Side-chain substitutions in a minibinder against a Bacillota helix-turn-helix regulator

The starting design is a 65-residue helical minibinder that rests its third and fourth helices, and the loop between them, against a helix-turn-helix transcriptional regulator from Bacillota. All structures here are predictions, and every change in binding is a computational model's judgement of a predicted interface, not a measurement.

Target: MKRLRLIKARKSRGWTQAQTADKLGITPSFYGMIEQGARNPRLPLALAMEALFGLPASELFPDLFFGNKPNVTLPSMGHDATDKHADALDATGTE

Starting design: MSLEERMAAELARRTLEKYPELRGKWSEREIYELMLFLVRRGWVKSEEQYGPMIDWVAEDLKALQ

Co-folded model of the target and the binder:
Amino acid sequence: MKRLRLIKARKSRGWTQAQTADKLGITPSFYGMIEQGARNPRLPLALAMEALFGLPASELFPDLFFGNKPNVTLPSMGHDATDKHADALDATGTE
Amino acid sequence: MSLEERMAAELARRTLEKYPELRGKWSEREIYELMLFLVRRGWVKSEEQYGPMIDWVAEDLKALQ
């Protein structure tokens, strides 16, 4: 229910919920509900959160995508996802 | 056809089967392109994730109507 990895990622950066919500363009109340698993981000917000925290949505919102079970088929969230993801380089996009 | 494309096509088809009200505003092709984008990012890796993903995408699409 609580999205512990998301909460940890925010706290490791020293951000409050309000500061994080501001960076994402949403209200602090809505952001807090996302952390508790009471609300789900829409697609654009989920992508922005991946970019903001440097973590895949499967780690930030495991309850949303895996139905209580993380996909363990591949270690796609390992160090390979840090900065050598070949096609993701254009995700920083100039627009 | 790649596995990712096959998964995205099935996800799009199932989305319109479960949520036929989306057809008035969203084509199967538009949903396919969105699902392919999500599959390629690793958000969907197995069939057990199809149900939650379909529900989540449909909720987002309905909110945009």
């Amino acid at each position: 229910m609580k999205r512990l990895r998301l909460i940890k990622a925010r706290k490791s950066r020293g951000w409050t919920q309000a500061q994080t919500a501001d960076k994402l363009g949403i209200t602090p109340s809505f952001y807090g509900m996302i952390e508790q698993g009471a609300r789900n981000p829409r697609l654009p917000l989920a992508l922005a959160m991946e970019a903001l925290f440097g973590l895949p949505a499967s780690e930030l919102f495991p309850d949303l995508f895996f139905g209580n079970k993380p996909n363990v088929t591949l270690p796609s969230m390992g160090h390979d996802a840090t900065d050598k993801h070949a096609d993701a380089l254009d995700a920083t996009g100039t627009e | 056809m790649s596995l990712e494309e096959r998964m995205a096509a099935e996800l799009a088809r199932r989305t319109l089967e479960k949520y036929p009200e989306l057809r008035g505003k969203w084509s199967e092709r538009e949903i396919y392109e969105l699902m392919l984008f999500l599959v390629r990012r690793g958000w969907v890796k197995s069939e057990e994730q199809y149900g939650p993903m379909i529900d989540w995408v449909a909720e987002d699409l309905k909110a945009l109507q």

From helix 3, binder Leu34 and Leu38 lie against target Leu43, while Phe37 and Arg41 cover target Leu47, and Arg41 also forms a salt bridge with target Glu50. In the loop, binder Trp43 spreads over target Leu43, Ala46, Leu47, Glu50, Ala57 and Phe65, and hydrogen-bonds to Glu50.

From helix 4, binder Trp56 contacts target Leu43, Ala46, Leu64 and Phe65 and hydrogen-bonds to the backbone of target Pro41. Binder Gln49 and Met53 meet target Phe66 and Phe65, respectively, and binder Glu48 and Asp60 pair with target Lys69 and Arg42. Each mutant makes one binder substitution in the running best, which is initially this design.

The first mutant, D60N in helix 4, ranks about level with the start. Binder Asp60 leans on target Arg42 and pairs with its charge, whereas neutral Asn60 hydrogen-bonds to the backbone of target Leu43. Binder Leu34 and Trp56 also lose touch with target Leu43 and Ala46, respectively. The new bond may offset these losses, but Asp60 stays.

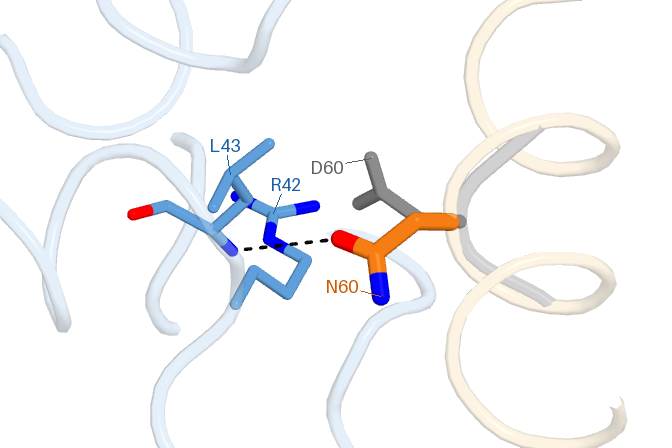
D60N beside target Arg42 and Leu43, with the old side chain in gray, the new one in orange and target residues in blue. These views use one predicted model apiece and draw its polar contacts as dashes; a bond that most other predictions lack is treated as absent in the text.

W43H, in the loop after helix 3, is predicted to bind worse. Binder Trp43 covers a broad, mostly nonpolar patch and hydrogen-bonds to target Glu50. The histidine mutant cannot be placed reliably, so its contacts are unknown, but a smaller, more polar ring probably cannot fill the same space.

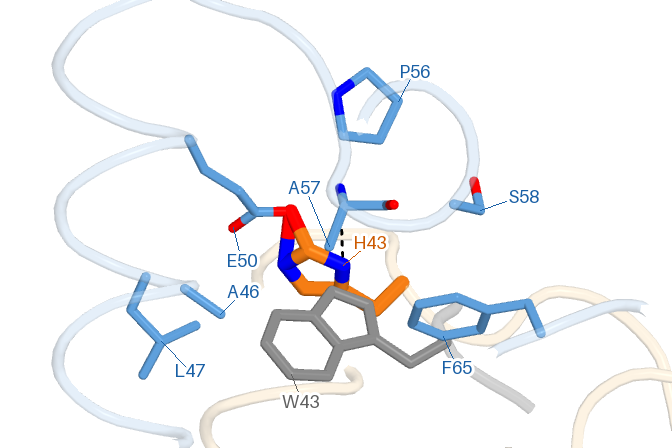
W43H with target Ala46, Leu47, Glu50, Ala57 and Phe65.

With K62A in helix 4, predicted affinity is higher, and this mutant becomes the running best. Neither lysine nor alanine keeps a contact with the target, and binder Trp43 actually loses its contact with target Leu43. Alanine's preference for helices may help, though the contacts do not explain the gain.

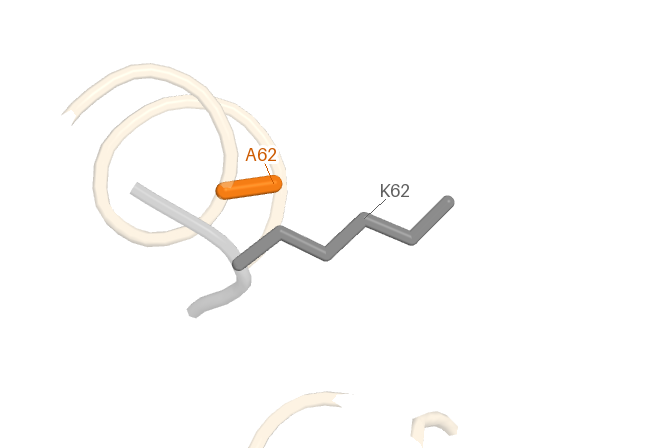
K62A, with no target residue close enough to show.

E4Q in helix 1 leaves predicted binding essentially unchanged. Neither the acid nor its amide has a lasting contact with the target, so this charge seems to matter little. Glu4 is retained.

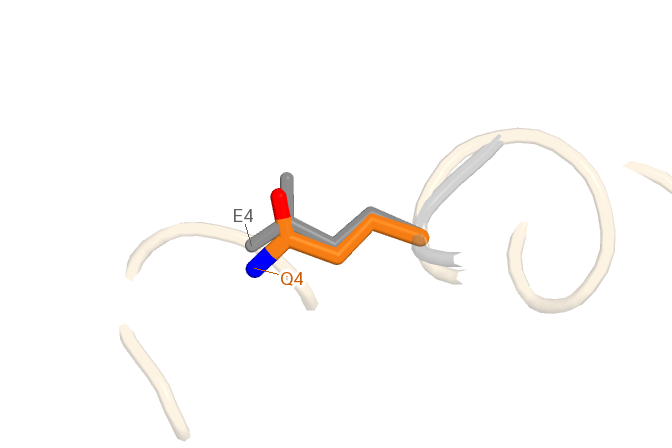
E4Q, with no target residue in range.

L64A, in the binder's C-terminal tail, is predicted to bind far better and joins K62A in the running best. Leucine and alanine both only graze target Arg42, so the contacts cannot account for so large a gain. A smaller, less greasy side chain may simply suit this edge of the interface.

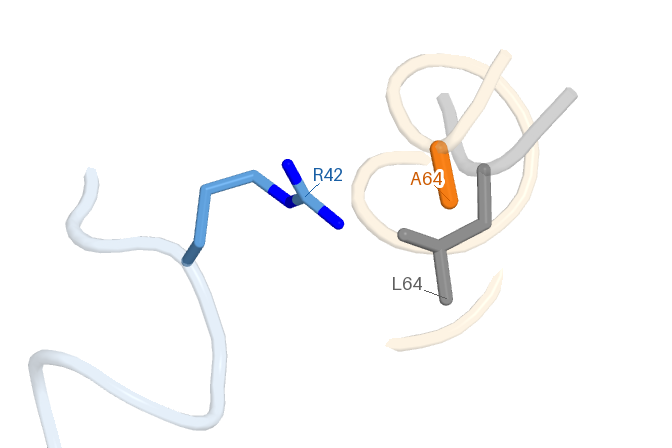
L64A near target Arg42.

E59Y in helix 4 ranks worse than the running best, in which binder Glu59 hydrogen-bonds to target Asn40. Tyrosine drops that bond and lies against target Leu74 and Pro75. The binder shifts, and its Tyr19, Glu21 and Leu22 also reach target Leu74. This added nonpolar contact apparently does not repay the loss of the original bond and placement.

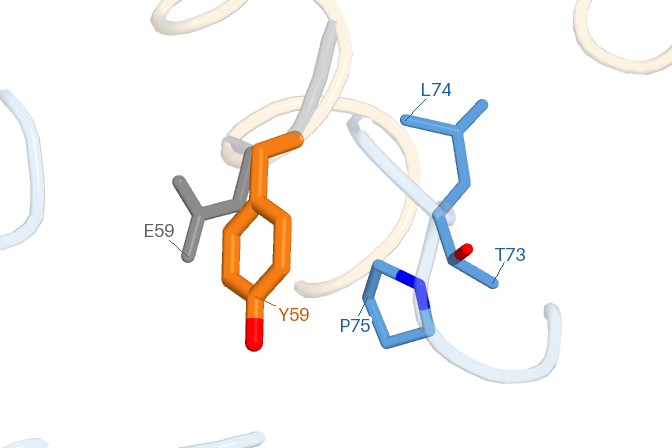
E59Y with target Thr73, Leu74 and Pro75.

L34R in helix 3 is predicted to destabilize the complex severely. Binder Leu34 rests on target Leu43, but arginine finds no stable partner and the binder moves. A charged group is probably a poor replacement where one leucine shields another from water.

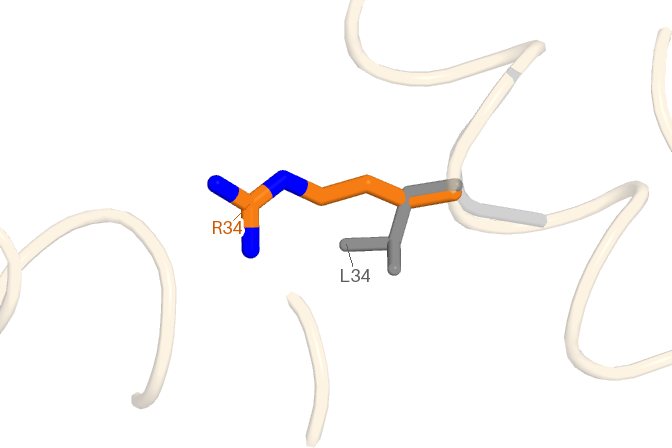
L34R, with no target residue near enough to draw.

One turn along, L38I ranks far worse. Binder Leu38 only brushes target Leu43 in the running best, and isoleucine loses even that. So faint a contact hardly explains the drop. Isoleucine branches closer to the backbone, which could disturb the helix or the binder's own packing.

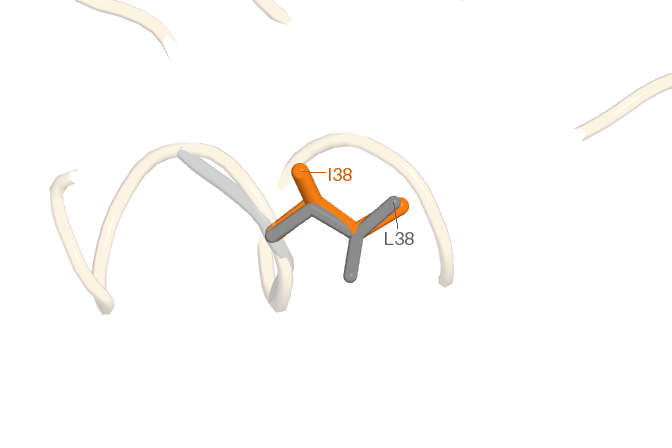
L38I, with no target residue in range.

Predicted affinity is much lower with Q49L in helix 4. Binder Gln49 sits against target Phe66, which might seem a natural partner for leucine, yet the mutant has no dependable modelled position on the target. Glutamine's unbranched stem and polar tip may fit better, although the cause remains uncertain.

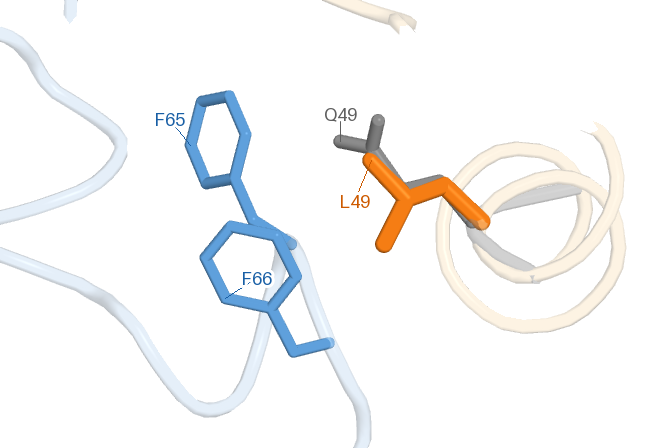
Q49L with target Phe65 and Phe66.

L38F is predicted to bind far worse. The light touch of binder Leu38 on target Leu43 gives way to a complex too uncertain to read. Since isoleucine and phenylalanine are both nonpolar and both fare badly, the position seems to need leucine's particular shape.

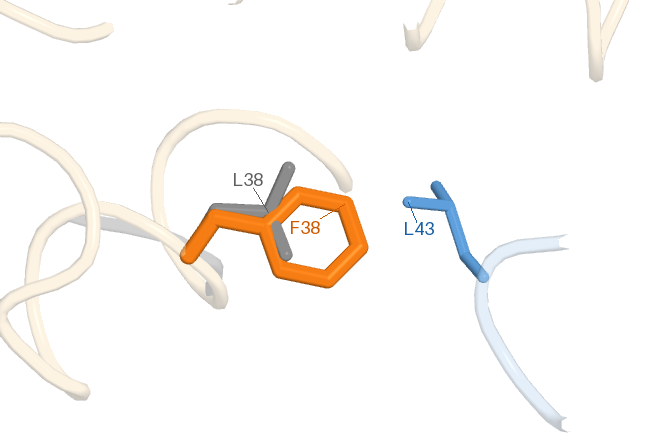
L38F beside target Leu43.

R41K in helix 3 is predicted to stabilize the complex, and it enters the running best alongside K62A and L64A. Binder Lys41 does what arginine did, lying on target Leu47 and forming a salt bridge with target Glu50. Both residues offer a nonpolar stem and a positive tip. Lysine's smaller tip may fit more easily, but the contacts do not distinguish them.

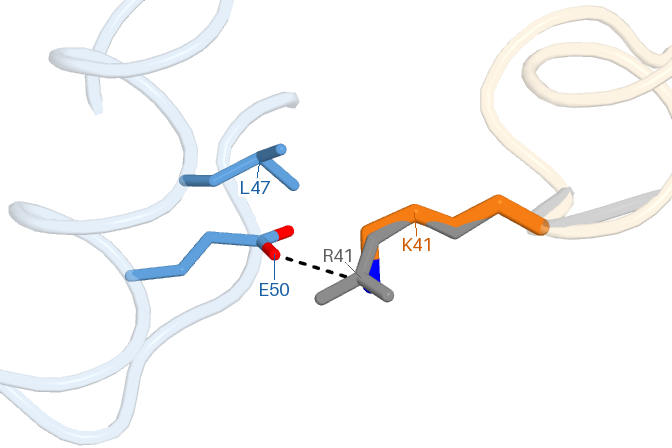
R41K with target Leu47 and Glu50.

P52I in helix 4 ranks far below the new running best. Binder Pro52 nestles against target Phe65, Phe66 and Gly67, and with isoleucine the model cannot settle on a placement. Proline's compact ring and restricted backbone may both matter in this close approach.

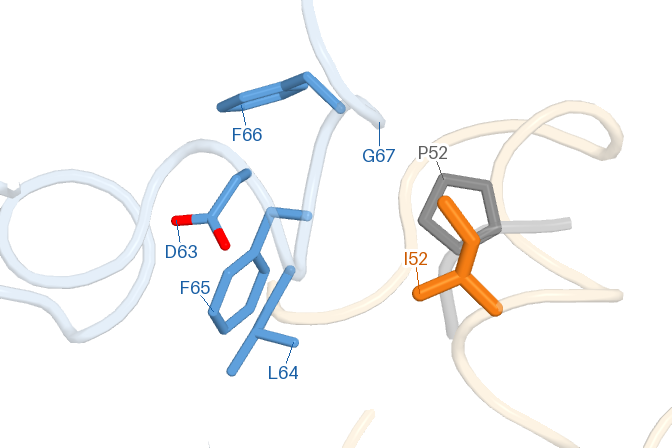
P52I with target Phe65, Phe66 and Gly67.

E59Y, now made in the design carrying Lys41, is again predicted to bind worse. Tyrosine exchanges the hydrogen bond with target Asn40 for contact with target Pro75. As the binder shifts, its Tyr19 reaches target Leu74, its Glu21 reaches Leu74 and Met77, and its Pro52 leaves target Gly67. The repeat suggests that contact with this further stretch of the target is a poor trade.

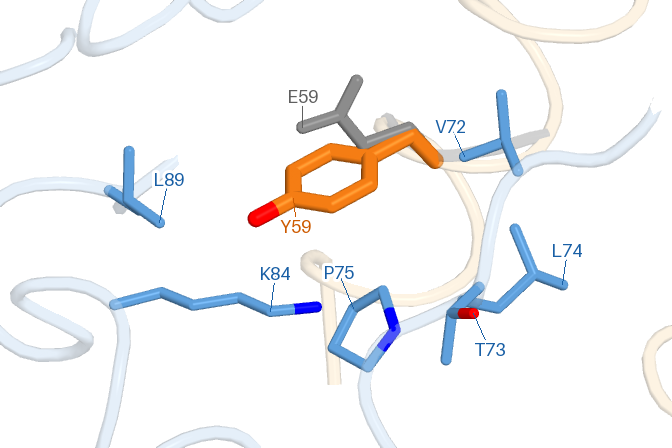
E59Y with target Val72, Thr73, Leu74 and Pro75.

K25R in helix 2 makes no appreciable difference to predicted affinity. The positive charge is preserved and neither side chain engages the target consistently, so there is little to change. Lys25 remains.

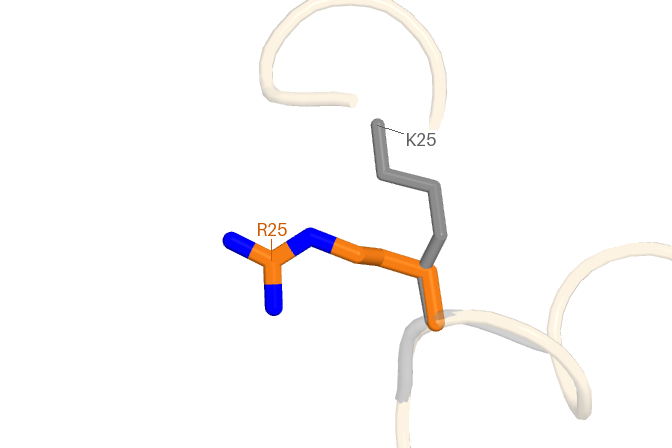
K25R, with no target residue close enough to show.

P52Q is predicted to bind much worse. Glutamine keeps proline's contacts with target Phe65 and Gly67 but not with Phe66. Further along the helix, binder Glu59 loses its bond to target Asn40 and binder Asp60 no longer leans on target Arg42, suggesting that position 52 affects how the whole helix sits.

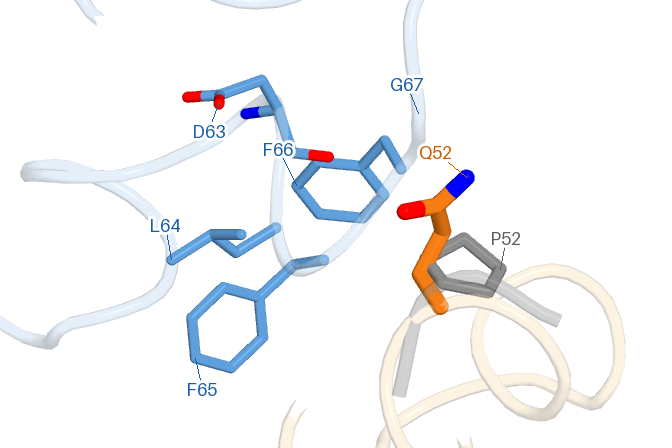
P52Q beside target Phe65, Phe66 and Gly67.

For P52N, predicted affinity is far lower. Asparagine leaves target Phe66 and Gly67, contacts target Leu64 and Phe65, and hydrogen-bonds to the Phe65 backbone. The binder moves, bringing its Tyr19 and Glu21 to target Leu74 and its Asp55 to target Val72, while its Glu59 parts from target Asn40. The new hydrogen bond seems no substitute for proline's fit.

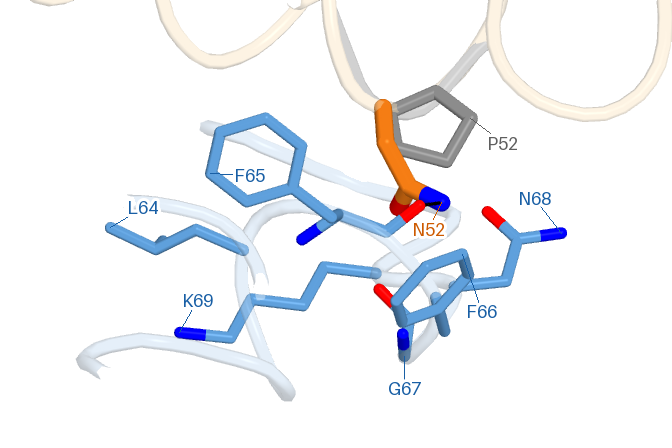
P52N with target Leu64, Phe65, Phe66 and Gly67.

P52M is predicted to destabilize the complex greatly. Methionine touches target Leu64 and Phe65 but gives up Phe66 and Gly67. Binder Trp43 and Val57 gain contact with target Leu43, while binder Gln49 leaves target Phe66 and the bond from binder Glu59 to target Asn40 disappears. Being nonpolar is apparently not enough here.

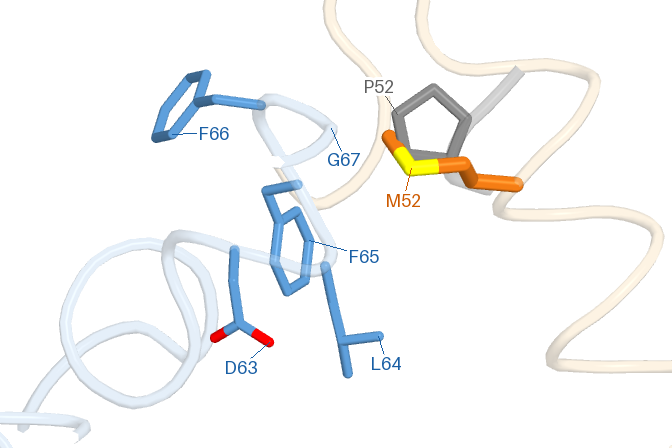
P52M among target Leu64, Phe65, Phe66 and Gly67.

E59R ranks far worse. Where binder Glu59 hydrogen-bonds to target Asn40, arginine makes only glancing contact, and the binder is displaced. Both tyrosine and arginine lose this bond, so glutamate's reach and hydrogen-bond-accepting carboxylate probably help hold the binder in place.

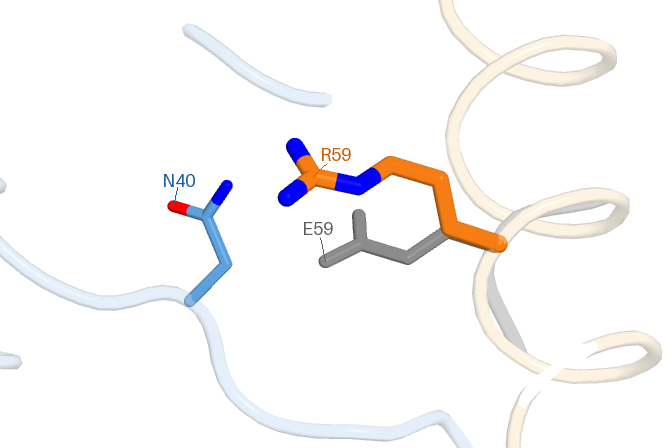
E59R near target Asn40.

P52Y is predicted to bind far worse. Tyrosine keeps proline's contacts with target Phe65, Phe66 and Gly67, yet binder Glu59 again loses target Asn40. That bond is missing from every position 52 mutant with a reliable structure, which suggests that proline sets the seating of helix 4 in a way that touching the same neighbors cannot reproduce.

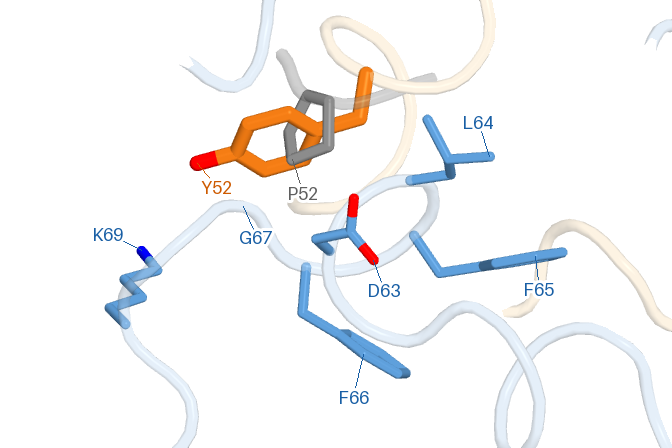
P52Y with target Phe65, Phe66 and Gly67.

The best design overall combines R41K, K62A and L64A. It is predicted to bind far better than the start, and its interface is modelled with confidence.

Final design: MSLEERMAAELARRTLEKYPELRGKWSEREIYELMLFLVRKGWVKSEEQYGPMIDWVAEDLAAAQ

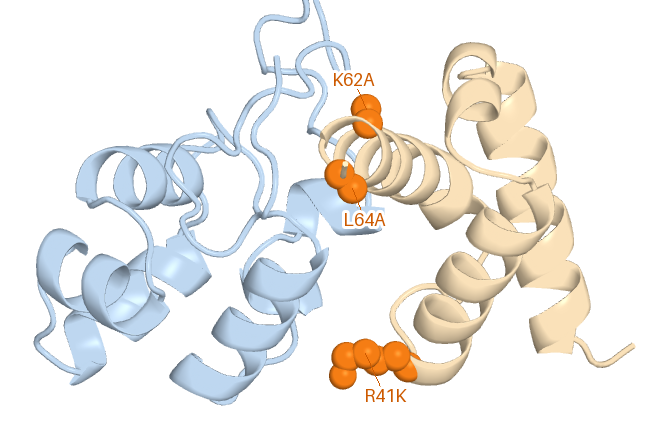
The final complex, with the target in pale blue, the binder in pale orange and the side chains that differ from the start as orange spheres.

The predictions favor a binder that covers the nonpolar surface around target Leu43, Ala46, Leu47, Phe65 and Phe66 with closely fitting side chains. That means a large aromatic at binder position 43, where tryptophan beats histidine, leucines at 34 and 38, and glutamine at 49. Proline at 52 outranks every replacement tried, whether polar, aliphatic or aromatic. Binder Phe37, Met53 and Trp56 also carry this interface, although they were never varied.

Around that surface, the predictions favor matched polar partners: binder Lys41 for target Glu50, binder Glu59 for target Asn40, and binder Asp60 for target Arg42 and the Leu43 backbone. Asparagine did about as well at 60 in the starting design. Alanine is preferred at binder positions 62 and 64, for reasons the contacts do not reveal. The changes to avoid are a positive charge at 34, a different nonpolar shape at 38, leucine at 49, loss of the proline at 52, and substitutions that sacrifice the bond to target Asn40, even when they gain contact around target Leu74.